Client: The target is a universal stress protein from Streptococcus: MIQTYQCVMVAVDGSPEAELAFEKAVNVAWRNQAQLVIAHVIDNRALHTYSAFDTNVYVNLETEAKVQLEKYEERAREAGLQHVKSVLELGDPRPLLAKEIPDRENVDLILLGATGLNSFERLLIGSSSEYIMRNARVDLLIVRDPNKV

The starting minibinder is: ETKEKLLVKELVKKRDGSKALVELYKVKDEDGKEYYRLAFFYEDNGKEYALELFYKNIEKTDKEAYDNFLKTILDAQ

Predicted structure:
């Protein structure tokens, strides 16, 4: 019995790895006739110290993120996907990407970019990706940037 | 400690005629949780690519897990 994915989430943050993950997510969603959820989390943990004195920082980050998410939606639809949605959250990316957004949106596959390769036989992952790998409740696909050393 | 057992290592022909190295592992993590890890390596335009799929539900047999990856993720058919 073969499982077909119905809702694929990809996390984007503007990095080269996230761009590769986005391109793969569009392909996987098309192949599976799945909904694509494009997620971005503004990590506000470090910003709490500074944002207590400058509320415009959050407004600017949110506005820029919404513009970028709209561009991702357009790219996905131009590639032929019919069911595309974006999600913008503020908070800790780790539990949001591993659990909260996937649970709320009924995601059954998560795609992430990764931070490096040890060899073609094994991947090295950062602490945030390691958290998501260990705590995700659904299948997880990690995509490496071919230009990483 | 995380322990991994290699179950499958083979070259798979993609739809475009290129080949990809596919490795399937059964993994037991430090907490005793079991899952499948599929590592997917290929070369495109002289550059190496690596994908890893972590299959969190291990209720399938090894063959079912592998066939699912080939069908839904790998451009092999």
């Amino acid at each position: 019995m073969i499982q077909t994915y119905q809702c694929v989430m990809v996390a984007v943050d503007g990095s080269p790895e996230a761009e590769l993950a986005f391109e793969k997510a569009v392909n996987v969603a098309w192949r599976n006739q799945a909904q694509l959820v494009i997620a971005h989390v503004i990590d506000n943990r470090a910003l709490h110290t500074y944002s207590a004195f400058d509320t415009n920082v959050y407004v600017n980050l949110e506005t820029e993120a919404k513009v970028q998410l709209e561009k991702y939606e357009e790219r996905a639809r131009e590639a032929g996907l019919q069911h595309v949605k974006s999600v913008l959250e503020l908070g800790d990316p780790r539990p949001l990407l591993a659990k909260e957004i996937p649970d709320r949106e009924n995601v059954d596959l998560i795609l992430l970019g990764a931070t490096g390769l040890n060899s073609f036989e094994r991947l090295l992952i950062g602490s945030s990706s390691e958290y998501i790998m260990r705590n995700a409740r659904v299948d997880l696909l990690i995509v490496r940037d071919p230009n990483k050393v | 400690e995380t322990k991994e057992k290699l179950l499958v290592k083979e070259l798979v022909k993609k739809r475009d005629g290129s080949k990809a190295l596919v490795e399937l592992y059964k993994v037991k993590d430090e907490d005793g949780k079991e899952y499948y890890r599929l590592a997917f390596f290929y070369e495109d335009n002289g550059k190496e690519y690596a994908l890893e799929l972590f299959y969190k539900n291990i209720e399938k047999t090894d063959k079912e897990a592998y066939d699912n990856f080939l069908k839904t993720i790998l451009d092999a058919q």

Consultant: All structures and effects here are computed, with each outcome resting on a model's assessment of the interface rather than on a measurement.

Client: What does p.Glu23Ala/p.Glu52Arg do to the binder? Glu23 has no lasting target contact, while Glu52, in strand 4, touches target Leu123 and pairs backbones with Ile142.

Consultant: Computed binding goes down sharply, and the binder cannot be placed reliably. Arg52 may be repelled by nearby target Arg144, but the two changes cannot be separated.

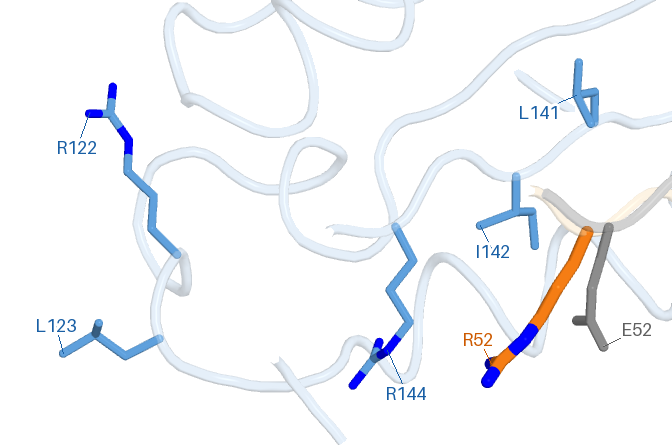
The p.Glu52Arg change near target Leu123, Ile142 and Arg144, with the old side chain gray, the new one orange and target residues blue. Each close-up shows one of several predicted models, with close polar atoms joined by dashes; the text goes by what most predictions agree on, which may be fewer bonds.

Client: And p.Leu53Ile/p.Asn68Asp? Leu53 rests against target Leu141. Asn68, in the helix, touches target Ile2 and hydrogen-bonds to Gln3's backbone.

Consultant: It is predicted to be harmless but no gain, so the parent sequence stays. Ile53 still meets target Leu141, and Asp68 only grazes Thr4, suggesting that Asn68's contacts are dispensable.

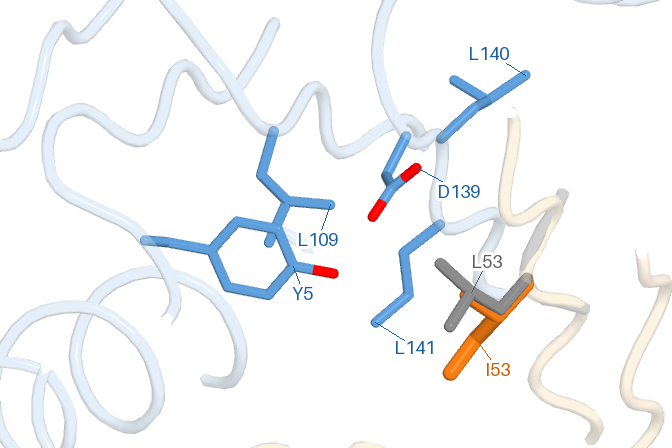
The p.Leu53Ile change with target Tyr5, Leu109 and Leu141.

Client: What about p.Lys9Arg/p.Phe41Met? Lys9 makes no steady contact, and Phe41, in strand 3, lies against target Phe120.

Consultant: This is predicted to weaken binding. Neither new residue holds on to the target, and binder Leu51 leaves target Leu141. Losing the contact between aromatic rings is a plausible cause.

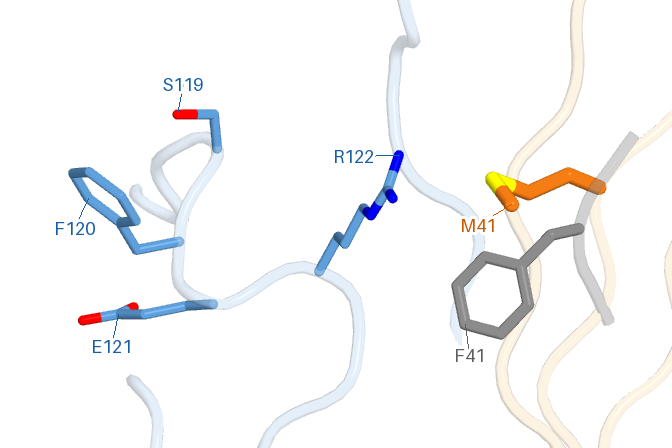
The p.Phe41Met change beside target Phe120.

Client: How does p.Phe54Ile/p.Asn68Phe fare? Phe54 touches target Met133, Leu140 and Ile142, and pairs backbones with Leu140. Asn68 sits against target Ile2 and Gln3.

Consultant: It is predicted to be helpful and becomes the parent sequence. Ile54 keeps only the Leu140 contacts, while Phe68 settles against target Tyr5. That aromatic contact may outweigh the losses at 54, though neither change is seen alone.

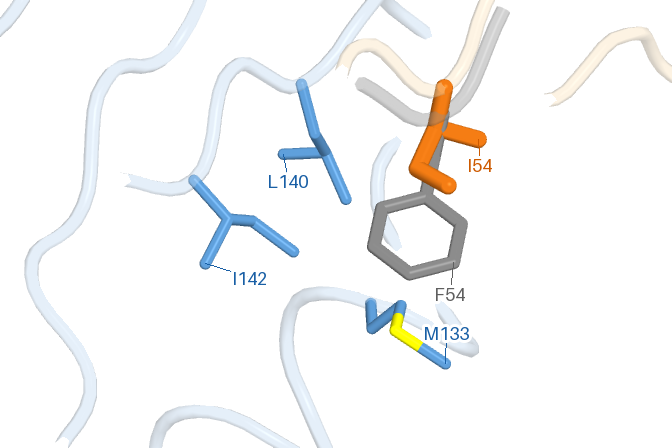
The p.Phe54Ile change with target Met133, Leu140 and Ile142.

Client: Take p.Glu52Arg/p.Leu74Met. In this parent, Glu52 pairs backbones with target Ile142 and forms a salt bridge with Arg144. Leu74's backbone bonds to target Arg31.

Consultant: The pair is predicted to be harmful. The binder shifts, Arg52 keeps only the backbone pairing, and Met74 just brushes target Arg31. Both designs with Arg52 suffer, consistent with a positive charge being unwelcome beside target Arg144.

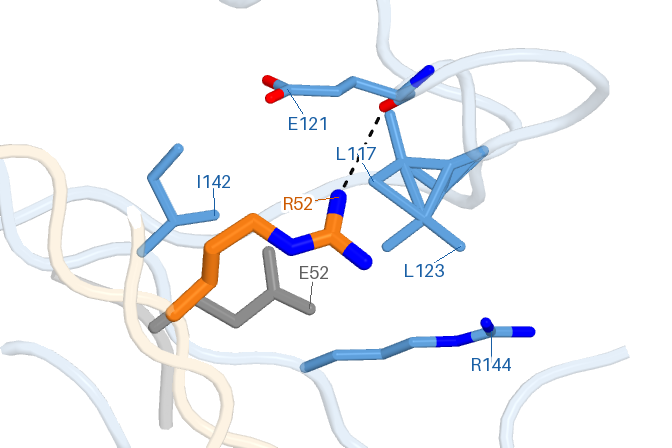
The p.Glu52Arg change with target Leu123, Ile142 and Arg144.

Client: What of p.Ile54Val/p.Lys56Arg? Ile54 contacts target Leu140. Lys56, in the loop after strand 4, touches target Val138 and hydrogen-bonds with Ala136 and Asp139.

Consultant: Computed binding goes down, and the binder moves. Val54 retains target Leu140, while Arg56 adds a bond to Met133's backbone but leaves Val138. The extra bond apparently cannot make up for less nonpolar contact.

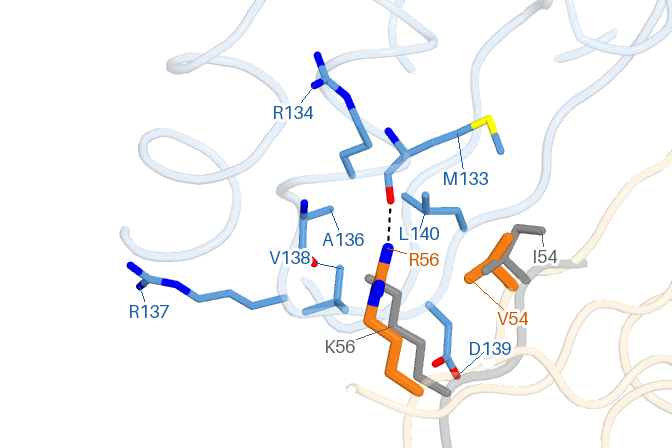
The p.Ile54Val/p.Lys56Arg changes with target Met133, Ala136, Val138 and Leu140.

Client: And p.Ile54Leu/p.Thr72Ala? Ile54 sits on target Leu140, and the backbone of Thr72, in the helix, bonds to target Asn32.

Consultant: This is predicted to be damaging. Leu54 keeps the same contacts. Ala72 touches target Tyr5 without the Asn32 bond, and binder Ile73 loses Tyr5, so the helix may be seated less well.

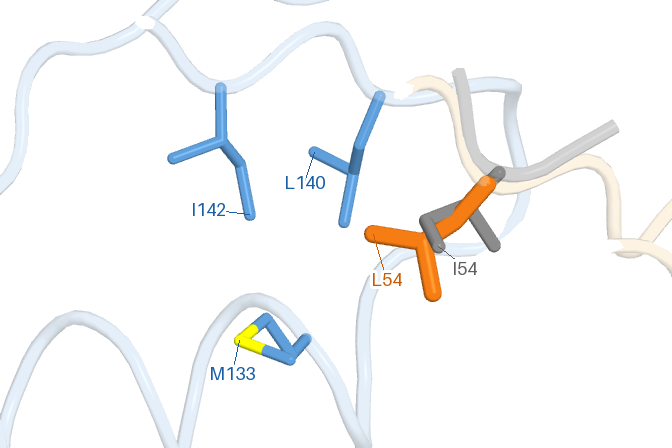
The p.Ile54Leu change with target Met133, Leu140 and Ile142.

Client: How about p.Lys56Val/p.Lys60His? Lys56 engages target Ala136, Val138 and Asp139, whereas Lys60 only skims target Gln3.

Consultant: It is predicted to weaken binding. Val56 keeps target Val138 and Asp139 but cannot bond to Ala136, and His60 finds no steady partner. The missing bond may matter, with little to replace it.

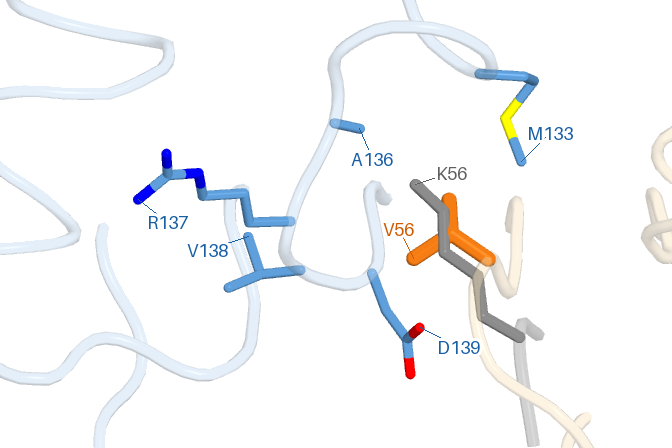
The p.Lys56Val change with target Ala136, Val138 and Asp139.

Client: Consider p.Ala50Ile/p.Lys56Phe. Ala50 touches target Arg144 and pairs with its backbone, and Lys56 has those same three partners.

Consultant: The design is predicted to be tolerated, roughly matching the parent sequence, which stays. Ile50 keeps the pairing and reaches target Pro146. Phe56 gives up the hydrogen bonds but lies against target Val138 and Leu140, so added nonpolar contact may compensate.

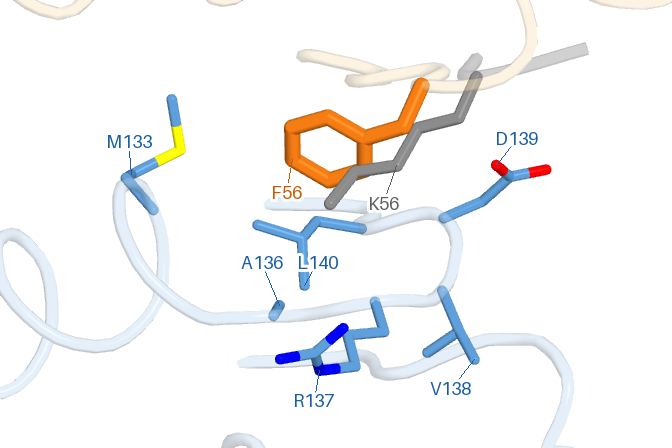
The p.Lys56Phe change with target Val138, Asp139 and Leu140.

Client: What happens with p.Leu53Met/p.Ile54Ala? These strand neighbors contact target Leu141 and Leu140, respectively.

Consultant: Computed binding goes down, with the binder repositioned. Met53 still meets target Leu141. Ala54 keeps the backbone pairing and touches target Met133, but is probably too small to cover Leu140.

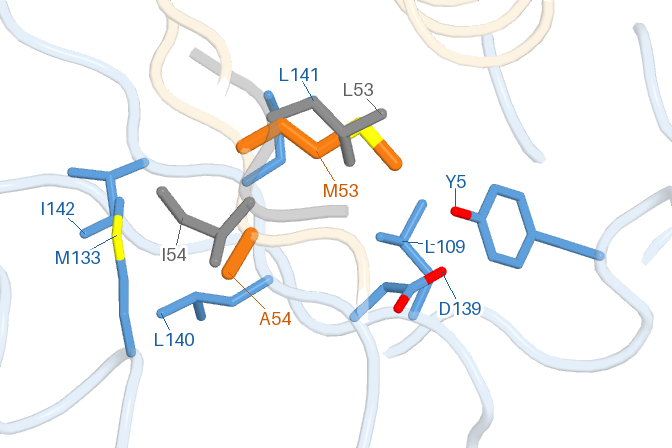
The p.Leu53Met/p.Ile54Ala changes with target Met133, Leu140 and Leu141.

Client: And p.Tyr49Arg/p.Ile54Glu? Tyr49 leans on target Leu20, and Ile54 on target Leu140.

Consultant: This is predicted to be harmful. Arg49 still reaches target Leu20, but Glu54 retains only its backbone bond. A charged group likely suits this hydrophobic patch poorly.

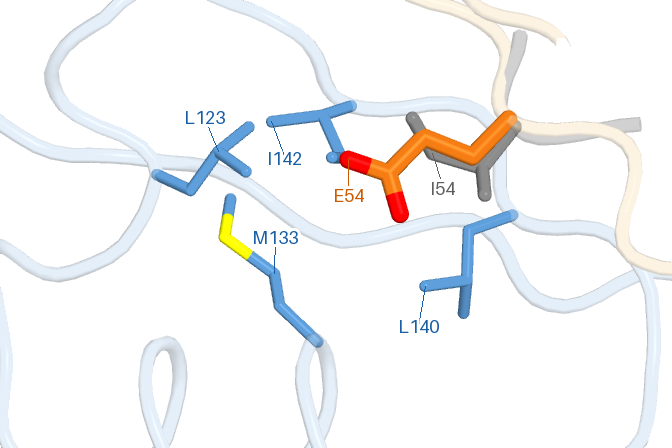
The p.Ile54Glu change with target Met133, Leu140 and Ile142.

Client: What about p.Leu51Phe/p.Tyr55Trp? Leu51 fits against target Lys24, Leu141 and Val143, and Tyr55 against target Asp139.

Consultant: It is predicted to weaken binding greatly. Phe51 loses target Leu141, Trp55 stays on Asp139, and the binder's helix loses contacts with Tyr5 and Asn32. Larger rings may crowd this face of the strand, though either could be responsible.

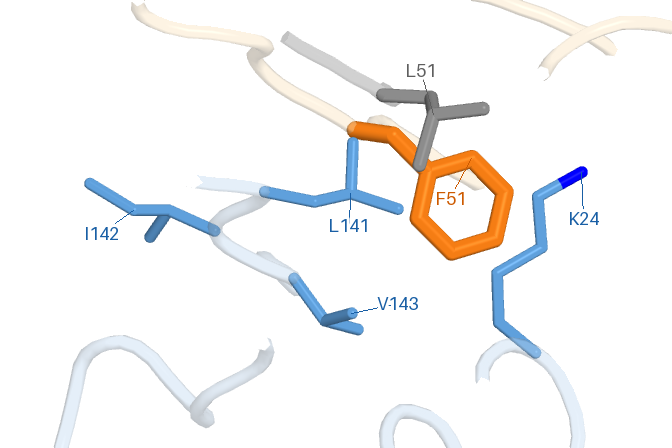
The p.Leu51Phe change with target Lys24, Leu141 and Val143.

Client: How does p.Ile54Phe/p.Tyr55Ile do? Ile54 contacts target Leu140, and Tyr55 target Asp139.

Consultant: It is predicted to strengthen binding and is carried forward as the parent sequence. The restored Phe54 spans target Met133, Leu140 and Ile142, Ile55 stays against Asp139, and binder Phe40 gains target Leu141. Fuller coverage of the patch may help, as may isoleucine's preference for strands.

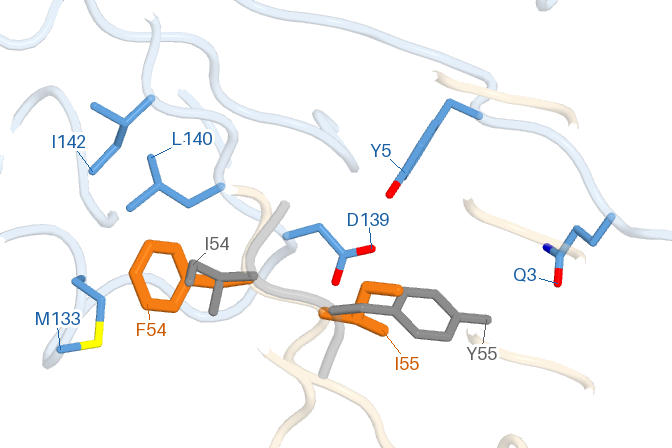
The p.Ile54Phe/p.Tyr55Ile changes with target Met133, Asp139, Leu140 and Ile142.

Client: Take p.Phe68Ile/p.Thr72Ile. Phe68 now touches target Gln3 and Tyr5. Thr72 touches target Tyr5 and Asn32, bonding to the latter through its backbone.

Consultant: Computed binding goes down steeply. Ile68 meets target Ile2 and Tyr5, and Ile72 meets Tyr5 and Leu141 but leaves Asn32. Binder Ile73 loses target Tyr5 and Val28, suggesting that the helix fits less well.

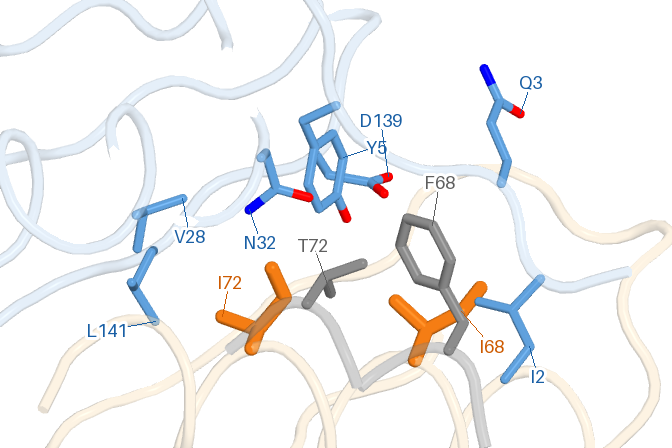
The p.Phe68Ile/p.Thr72Ile changes with target Ile2, Tyr5, Asn32 and Leu141.

Client: And p.Ile55Tyr/p.Asn57Asp? Ile55 rests on target Asp139, which Asn57 only grazes.

Consultant: This is predicted to be severely damaging. Tyr55 still touches target Asp139, and Asp57 skims Gln3 and Asp139. The contacts hardly explain so large a drop, although Asp57 may repel target Asp139 and tyrosine may fit less well.

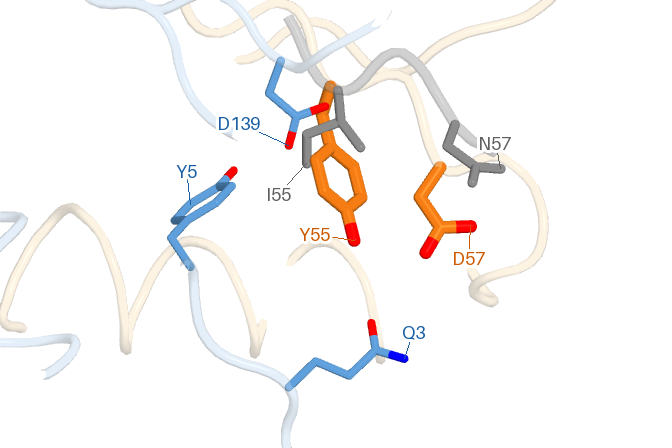
The p.Ile55Tyr/p.Asn57Asp changes with target Gln3, Tyr5 and Asp139.

Client: What of p.Thr72Ile/p.Gln77Asn? Thr72 contacts target Tyr5 and Asn32, while Gln77 has no regular partner.

Consultant: It is predicted to be harmful, although Asn77 gains a hydrogen bond to target Lys24. Ile72 keeps only target Tyr5, which binder Ile73 again loses. Every replacement of Thr72 gives up Asn32, hinting that a small polar residue seats the helix better.

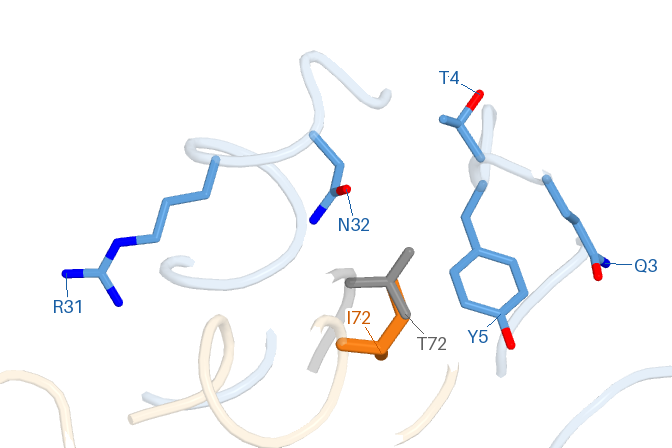
The p.Thr72Ile change with target Tyr5, Arg31 and Asn32.

Client: How about p.Lys56Gly/p.Asp75Glu? Lys56 now bonds with target Met133 and Asp139 and touches Val138. Asp75 forms a salt bridge with target Arg31.

Consultant: Computed binding goes down. Gly56 makes only glancing contact with target Met133 and Asp139. Glu75 touches target Arg31 and bonds to Asn27 through its backbone, but the salt bridge is gone. Either loss could account for the decline.

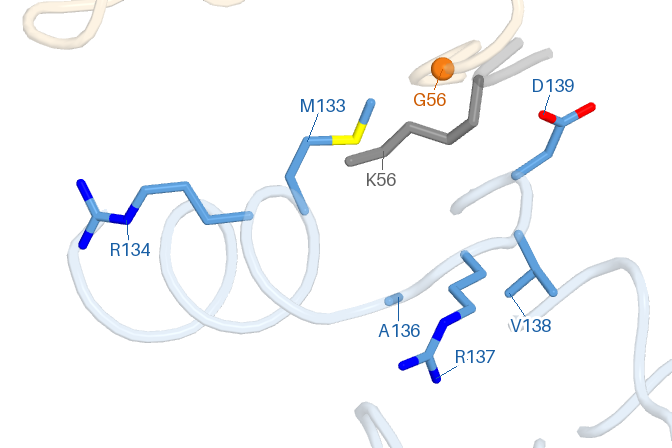
The p.Lys56Gly change with target Met133, Val138 and Asp139.

Client: Which design comes out best overall?

Consultant: The one carrying p.Tyr55Ile/p.Asn68Phe relative to the start, with Phe54 restored. It is predicted to bind far more strongly than the starting binder, with a confidently modelled interface: ETKEKLLVKELVKKRDGSKALVELYKVKDEDGKEYYRLAFFYEDNGKEYALELFIKNIEKTDKEAYDFFLKTILDAQ

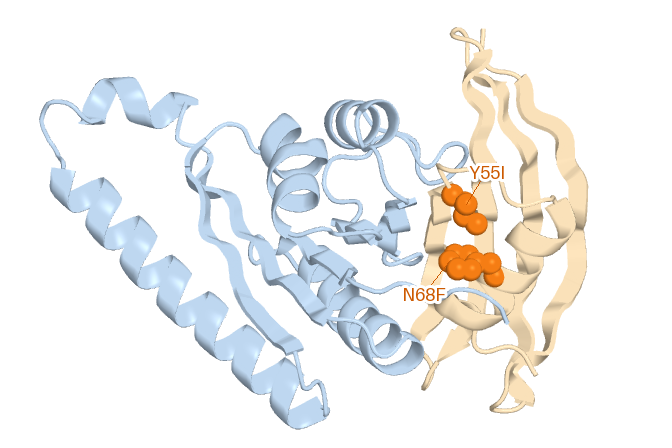
The final complex, with the target pale blue, the binder pale orange and side chains that differ from the start as orange spheres.

Client: So what does this target want from a binder?

Consultant: The predictions favor a strand whose positions 50, 52 and 54 pair backbones with target Arg144, Ile142 and Leu140. Along it, they favor leucine at 51 and leucine or isoleucine at 53 against target Leu141, glutamate at 52, phenylalanine at 54 over target Met133, Leu140 and Ile142, and isoleucine at 55. Position 56 seems to need enough reach to engage the target around Val138, as lysine or phenylalanine does.

In and after the helix, they favor Phe68 against target Tyr5, Thr72 by Asn32, Ile73 against Tyr5 and Val28, and Asp75 opposite Arg31.

They argue against arginine at 52, small or charged residues at 54, larger rings at 51 and 55, an acid at 57, and replacing Phe41 or Thr72. Because the changes come in pairs, each preference for a single position remains an inference.